The starting design was a nanobody modelled against a heme-binding protein from Pseudomonadota, with its three CDR loops and part of its framework resting on a largely hydrophobic patch of helices and loops.

Target sequence: MKTRFALTLADARHVAATAEAEAAKNGWSVVIAIVDEGGHLVLLQRIDGTQPASAEIATQKARTAALFKRPSKALEDIVAGGRVAMLSLPGITAVEGGLPLVYRGDIVGAIGVSGVQSFQDGIVAKAGADSLDDGQS

Starting nanobody: EVQLVESGGGLVQPGRSLTLSCAASGFTVSDYFMGWYRQAPGKQRELVAAIIHDVPMYADSVKGRFTISRDNAKNSIYLQMNSLRPEDTALYYCAALDLEDLDYEYWGQGTQVTVSS

The predicted pose of the binder on its target:
Amino acid sequence: MKTRFALTLADARHVAATAEAEAAKNGWSVVIAIVDEGGHLVLLQRIDGTQPASAEIATQKARTAALFKRPSKALEDIVAGGRVAMLSLPGITAVEGGLPLVYRGDIVGAIGVSGVQSFQDGIVAKAGADSLDDGQS
Amino acid sequence: EVQLVESGGGLVQPGRSLTLSCAASGFTVSDYFMGWYRQAPGKQRELVAAIIHDVPMYADSVKGRFTISRDNAKNSIYLQMNSLRPEDTALYYCAALDLEDLDYEYWGQGTQVTVSS
């Protein structure tokens, strides 16, 4: 058997807080979703003023990144290329804004962001994902 | 050469069970997105069930009745279909997508499942 790092709720709160700070810096209202390595929801945070539909979309972006172990934008590029049938899965969306959360080489979960344009969602998601290096001893 | 060969289709009465098999060659099934899709006459092909990185996923219409599984030693996936209904009648396809290079997808020729009295 292998030992792997696993995301805790405290880690998810730290990631979400960092992503929220980036959104606030830009004046963006978003939903931030954090899922574990199996794509199951750990934390969902809707910043006031964000459209409610973004809650489901952010969760789907996070789940997509966790299950495919890559940015959800990589799947967006495939869908834009016309290969959509195989990627029409329940709870999955091939839209930028989802990123794996990586700690010391392990994918421990994913973040998904929705509420502004998809490239802006990606900026917020990246800020959160990068925070796993910020001071975890 | 990549090949996907489905088997196990047939005519069954409502409420009965079938097991579909898909034998893969030319790649390792655990390295791929593996799925079962179906197409009824006059309808679009739709997802039935899939496995990605050991996580099974199901269409709402089959959840609780169908089970997807993978046997890495036989390089195969299976679909156990219980409590079959007439609306499950379709051509069932095995499908594969390379998880390292998402540009390549593969489809089997399909196996017919007909649920009727």

Residues are numbered sequentially along each chain, without an antibody numbering scheme. The target's M86 was surrounded by the nanobody's F33, Y37, A95, L97, E105 and W107. CDR2 lay against target L67, F68 and L89, while CDR3 reached to target R70, L75, I78 and R83. All structures and effects on binding described here were computed, and none has been tested in the lab.

The first mutant, E105W in CDR3, came out behind the starting design in the prediction. The glutamate had rested against target M86, and with tryptophan the nanobody could not be placed reliably. The large ring may have been hard to accommodate, and the swap was dropped.

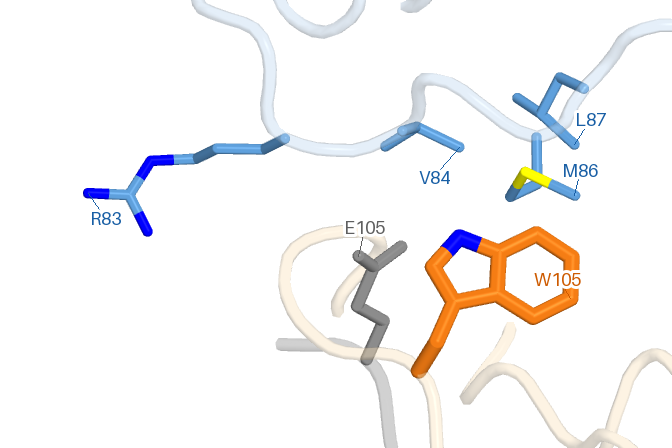
E105W near target R83, V84, M86 and L87, with the old side chain in gray, the new one in orange and target residues in blue. The close-ups each come from a single predicted structure, whose polar contacts are dashed; the text follows the consensus of the predictions, so the two can differ.

Pairing M57K in CDR2 with L97V in CDR3 made the modelled interaction weaker. M57 had touched target L89, P90 and I92, and L97 had touched target M86 and L87. The mutant had no dependable pose. A charge among nonpolar residues or a shortened side chain could each have been responsible, and neither swap was kept.

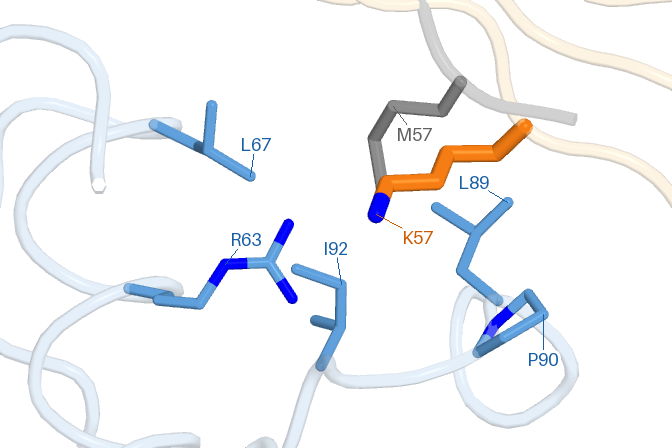
M57K with target R63, L67, L89, P90 and I92.

F33L in CDR1 was expected to enhance affinity greatly, and it became the best design so far. Leucine kept the phenylalanine's contacts with target M86 and L89 and added F68, suggesting that a smaller, more flexible hydrophobe fitted this spot better. Elsewhere, the nanobody's H53 gained a hydrogen bond to the backbone of target L67. In exchange, Y37 lost its hydrogen bond to the backbone of target M86, W107 lost touch with that residue, and M57 left target I92.

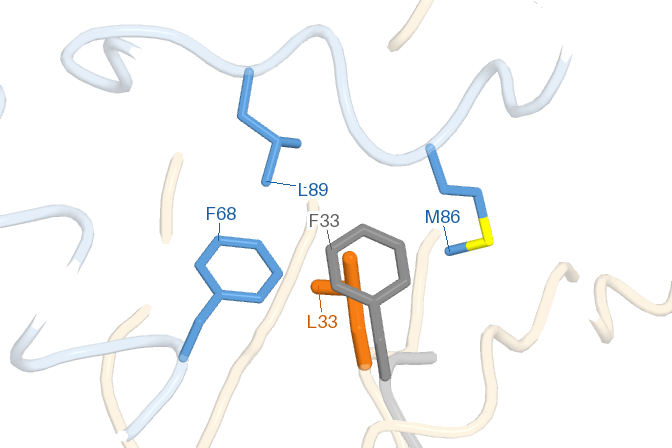
F33L among target F68, M86 and L89.

On this new background, the CDR3 swaps L97Y and E105F were together predicted to be strongly deleterious. L97 had been lying against target V84, M86 and L87, and E105 now ran along target V84 to M86, hydrogen bonding to the backbone of A85 and M86. No trustworthy pose emerged. Phenylalanine cannot make those side-chain bonds, and either ring may have crowded the site.

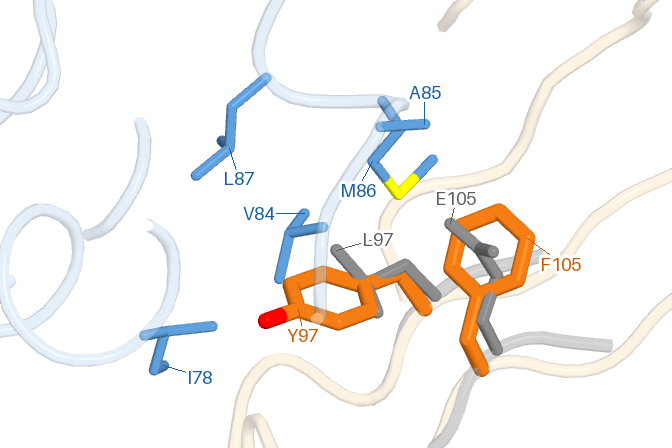
L97Y and E105F with target I78, V84, A85, M86 and L87.

A50F in CDR2 with A95L in CDR3 also fell far behind in the prediction. A50 had only grazed target L89, while A95 sat against target M86. The mutant found no convincing placement, perhaps because one or both positions lacked room for a larger side chain.

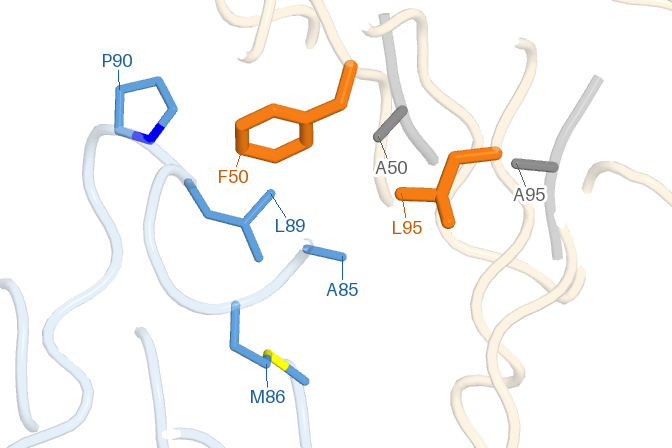
A50F and A95L beside target A85, M86, L89 and P90.

V55T in CDR2 was predicted to be neutral. Threonine has nearly the shape of valine and leaned on target L67 just as valine had, so its hydroxyl apparently mattered little. Valine stayed.

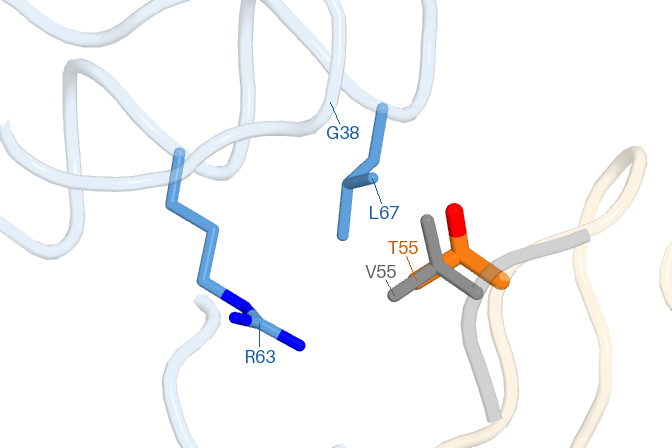
V55T near target G38, R63 and L67.

With L99I in CDR3, the modelled interaction got weaker. The residue's backbone hydrogen bond to target R70 survived, but its contact with target F68 disappeared, while the nanobody's M57 picked up target L67. Isoleucine branches closer to the backbone than leucine, which may have kept it from meeting the aromatic ring.

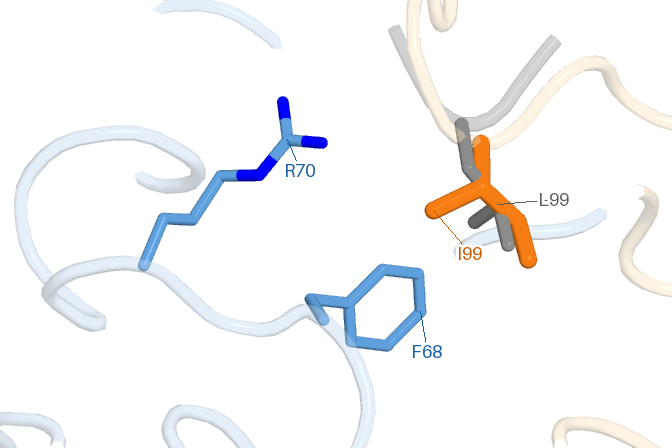
L99I with target F68 and R70.

A95V was expected to reduce affinity. Valine still touched target M86, the nanobody's Y37 gained a hydrogen bond to the backbone of target A85, and its A50 settled against target L89. These contacts did not explain the setback, and alanine was retained.

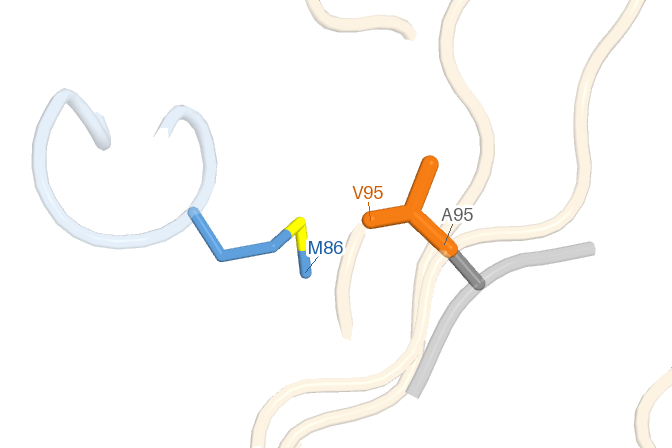
A95V next to target M86.

M57Y came out behind the best design so far in the prediction. The methionine had been resting on target L89, whereas tyrosine lay against target L67 instead. The flexible chain's contact with L89 was probably worth more than its replacement.

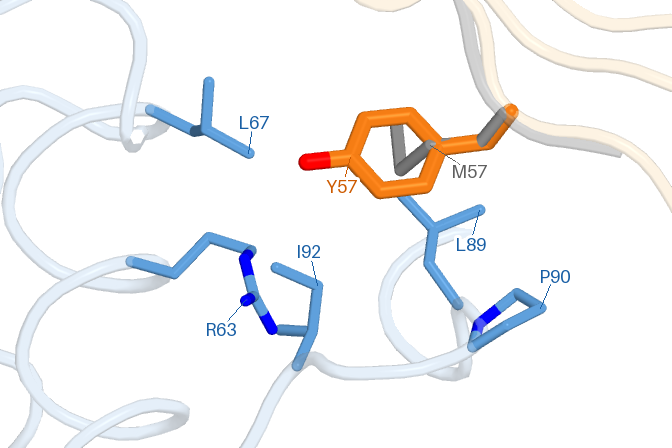
M57Y with target R63, L67, L89, P90 and I92.

D103T and Y104K, neighbours in CDR3, were jointly predicted to be beneficial and were carried forward with F33L. D103 had formed a salt bridge with target R83 in the starting design, but by now only brushed target I78 and V84. Threonine just skimmed V84, and neither tyrosine nor lysine at 104 made lasting contact with the target. The contacts offered no clear reason for the gain, and neither swap could be credited alone.

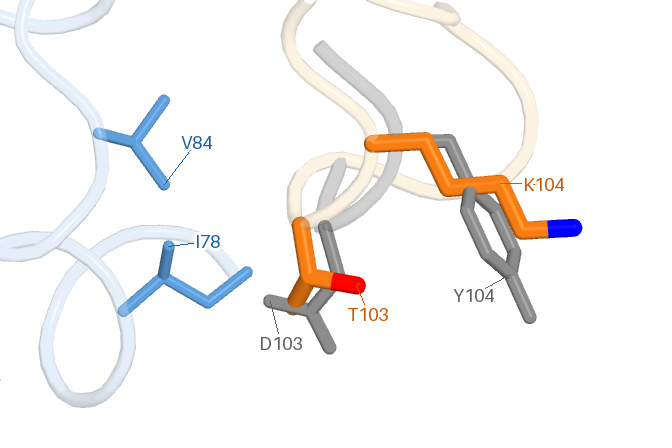
D103T and Y104K with target I78 and V84.

Combining L33G and G35R in CDR1 made the modelled interaction much weaker. L33 had bridged target F68, M86 and L89, with G35 at the very edge of target M86. The mutant could not be positioned with any certainty. Removing the leucine plausibly left a hollow, and arginine may have forced bulk and charge into a nonpolar spot.

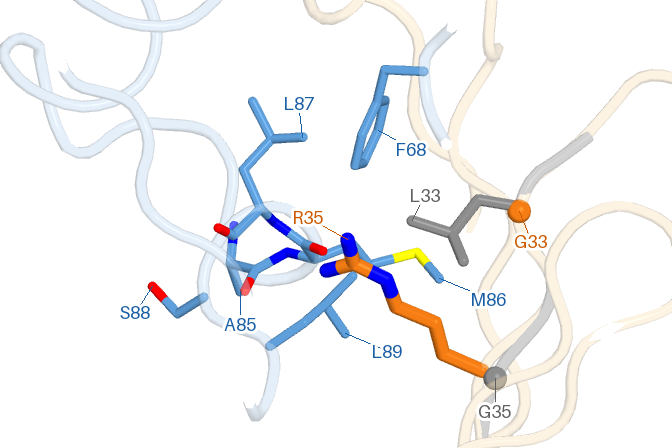
L33G and G35R laid onto the earlier design's pose, with target F68 and A85 through L89.

The CDR3 pair L97G and L99H was expected to reduce affinity sharply. Glycine kept only a faint touch on target M86, where leucine had covered V84, M86 and L87. Histidine preserved the backbone hydrogen bond to target R70 but lost F68. Both swaps gave up hydrophobic contact, so either could have driven the decline.

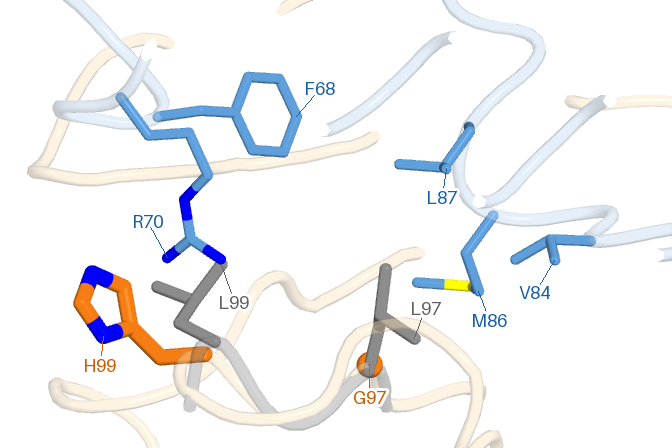
L97G and L99H with target F68, R70, V84, M86 and L87.

H53G in CDR2 came out ahead in the prediction and joined the best design so far. The histidine had hydrogen bonded to the backbone of target L67 and touched target K69, while glycine made no persistent contact. Losing contacts does not explain a gain, though glycine's backbone freedom may have let the loop relax.

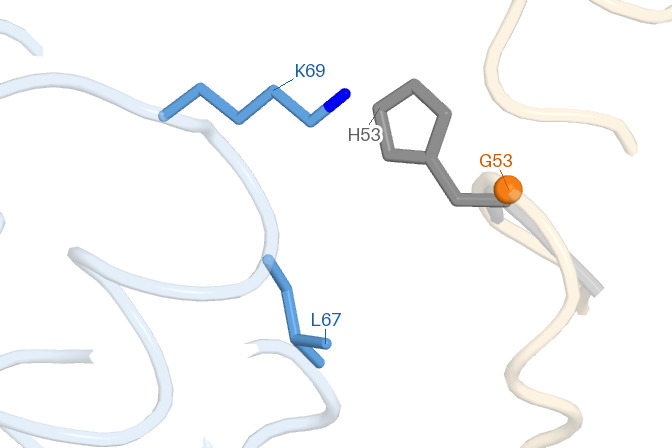
H53G near target L67 and K69.

E105M was predicted to be highly deleterious. Methionine still met target M86 but lost the contacts with V84 and A85, along with the hydrogen bonds to the backbone of A85 and M86. A new contact between the nanobody's T103 and target R83 did not compensate. Even a greasy patch exposes polar backbone groups, and glutamate's carboxylate seemed to be the partner they needed.

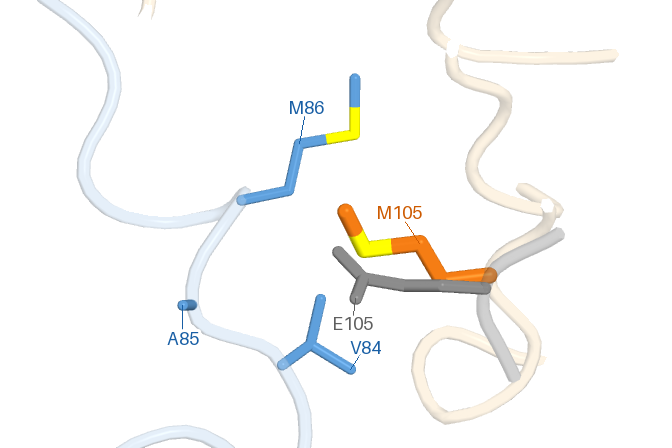
E105M beside target V84, A85 and M86.

The modelled interaction became far weaker with L99W. Tryptophan kept both the contact with target F68 and the backbone hydrogen bond to R70, and it also reached K69. Meanwhile, the nanobody's M57 gained target I92, but its L33 lost target L89. The bulky ring may have shifted the nanobody enough to disturb the fit elsewhere.

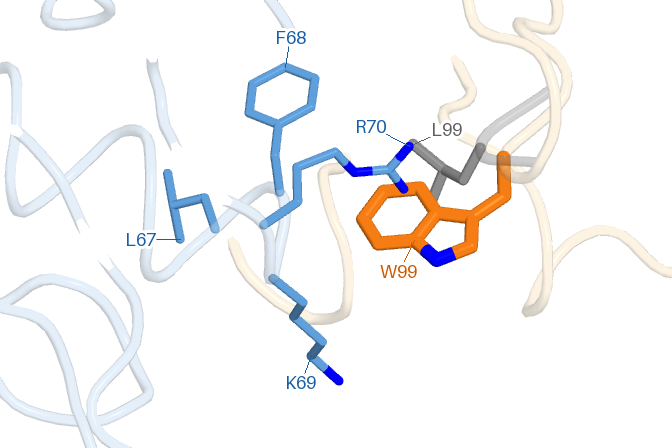
L99W with target L67, F68, K69 and R70.

L99I was tried again, now alongside D103T, Y104K and H53G, and landed far behind in the prediction. As before, the backbone hydrogen bond to target R70 remained and the contact with F68 vanished, again pointing to the importance of leucine's shape.

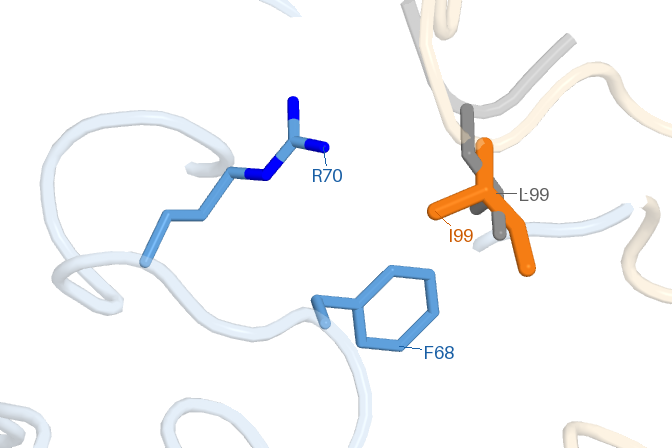
L99I beside target F68 and R70.

A96R in CDR3 was expected to reduce affinity severely. The alanine had made only glancing contact with target M86, and the mutant gave no reliable pose. A long, charged side chain may have disrupted the loop between A95 and L97, nanobody residues that both pressed on that methionine.

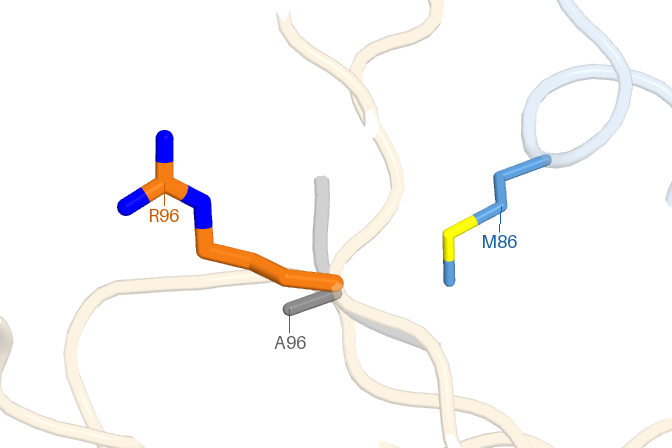
A96R laid onto the earlier design's pose, with target M86.

The best design overall carried F33L, H53G, D103T and Y104K. It came out far ahead of the starting nanobody in the prediction, with a confidently modelled interface.

Final nanobody: EVQLVESGGGLVQPGRSLTLSCAASGFTVSDYLMGWYRQAPGKQRELVAAIIGDVPMYADSVKGRFTISRDNAKNSIYLQMNSLRPEDTALYYCAALDLEDLTKEYWGQGTQVTVSS

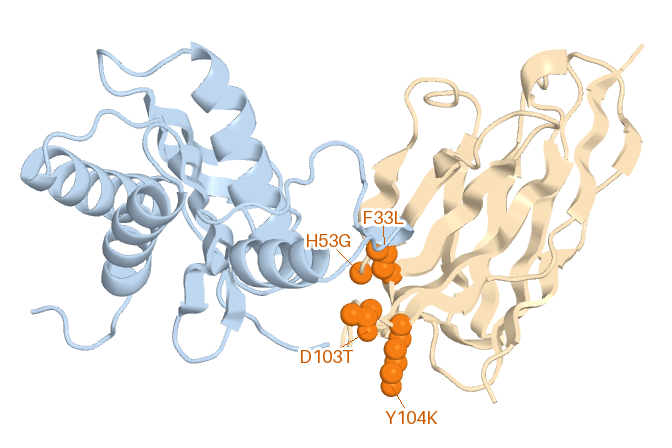
The final complex, with the target in pale blue, the nanobody in pale orange and the side chains that differ from the start as orange spheres.

Against this target, the predictions favored a close hydrophobic fit around its M86, F68 and L89. On the nanobody, that meant leucines at 33, 97 and 99 and methionine at 57, with F33L the only single swap to give a large gain. Y37, L47, I52 and L102 supplied further packing but were never varied. The key polar residue was E105, whose carboxylate met the backbone of target A85 and M86. There was more freedom at the edges, where glycine was preferred at 53, valine or threonine served at 55, and T103 with K104 helped as a pair.

The predictions disfavored replacing E105, reshaping L99 and adding bulk or charge near target M86. They supported keeping the nanobody's A95 and A96 small, and probably G35 and A50 too, although those positions, like L97, were only changed alongside other swaps.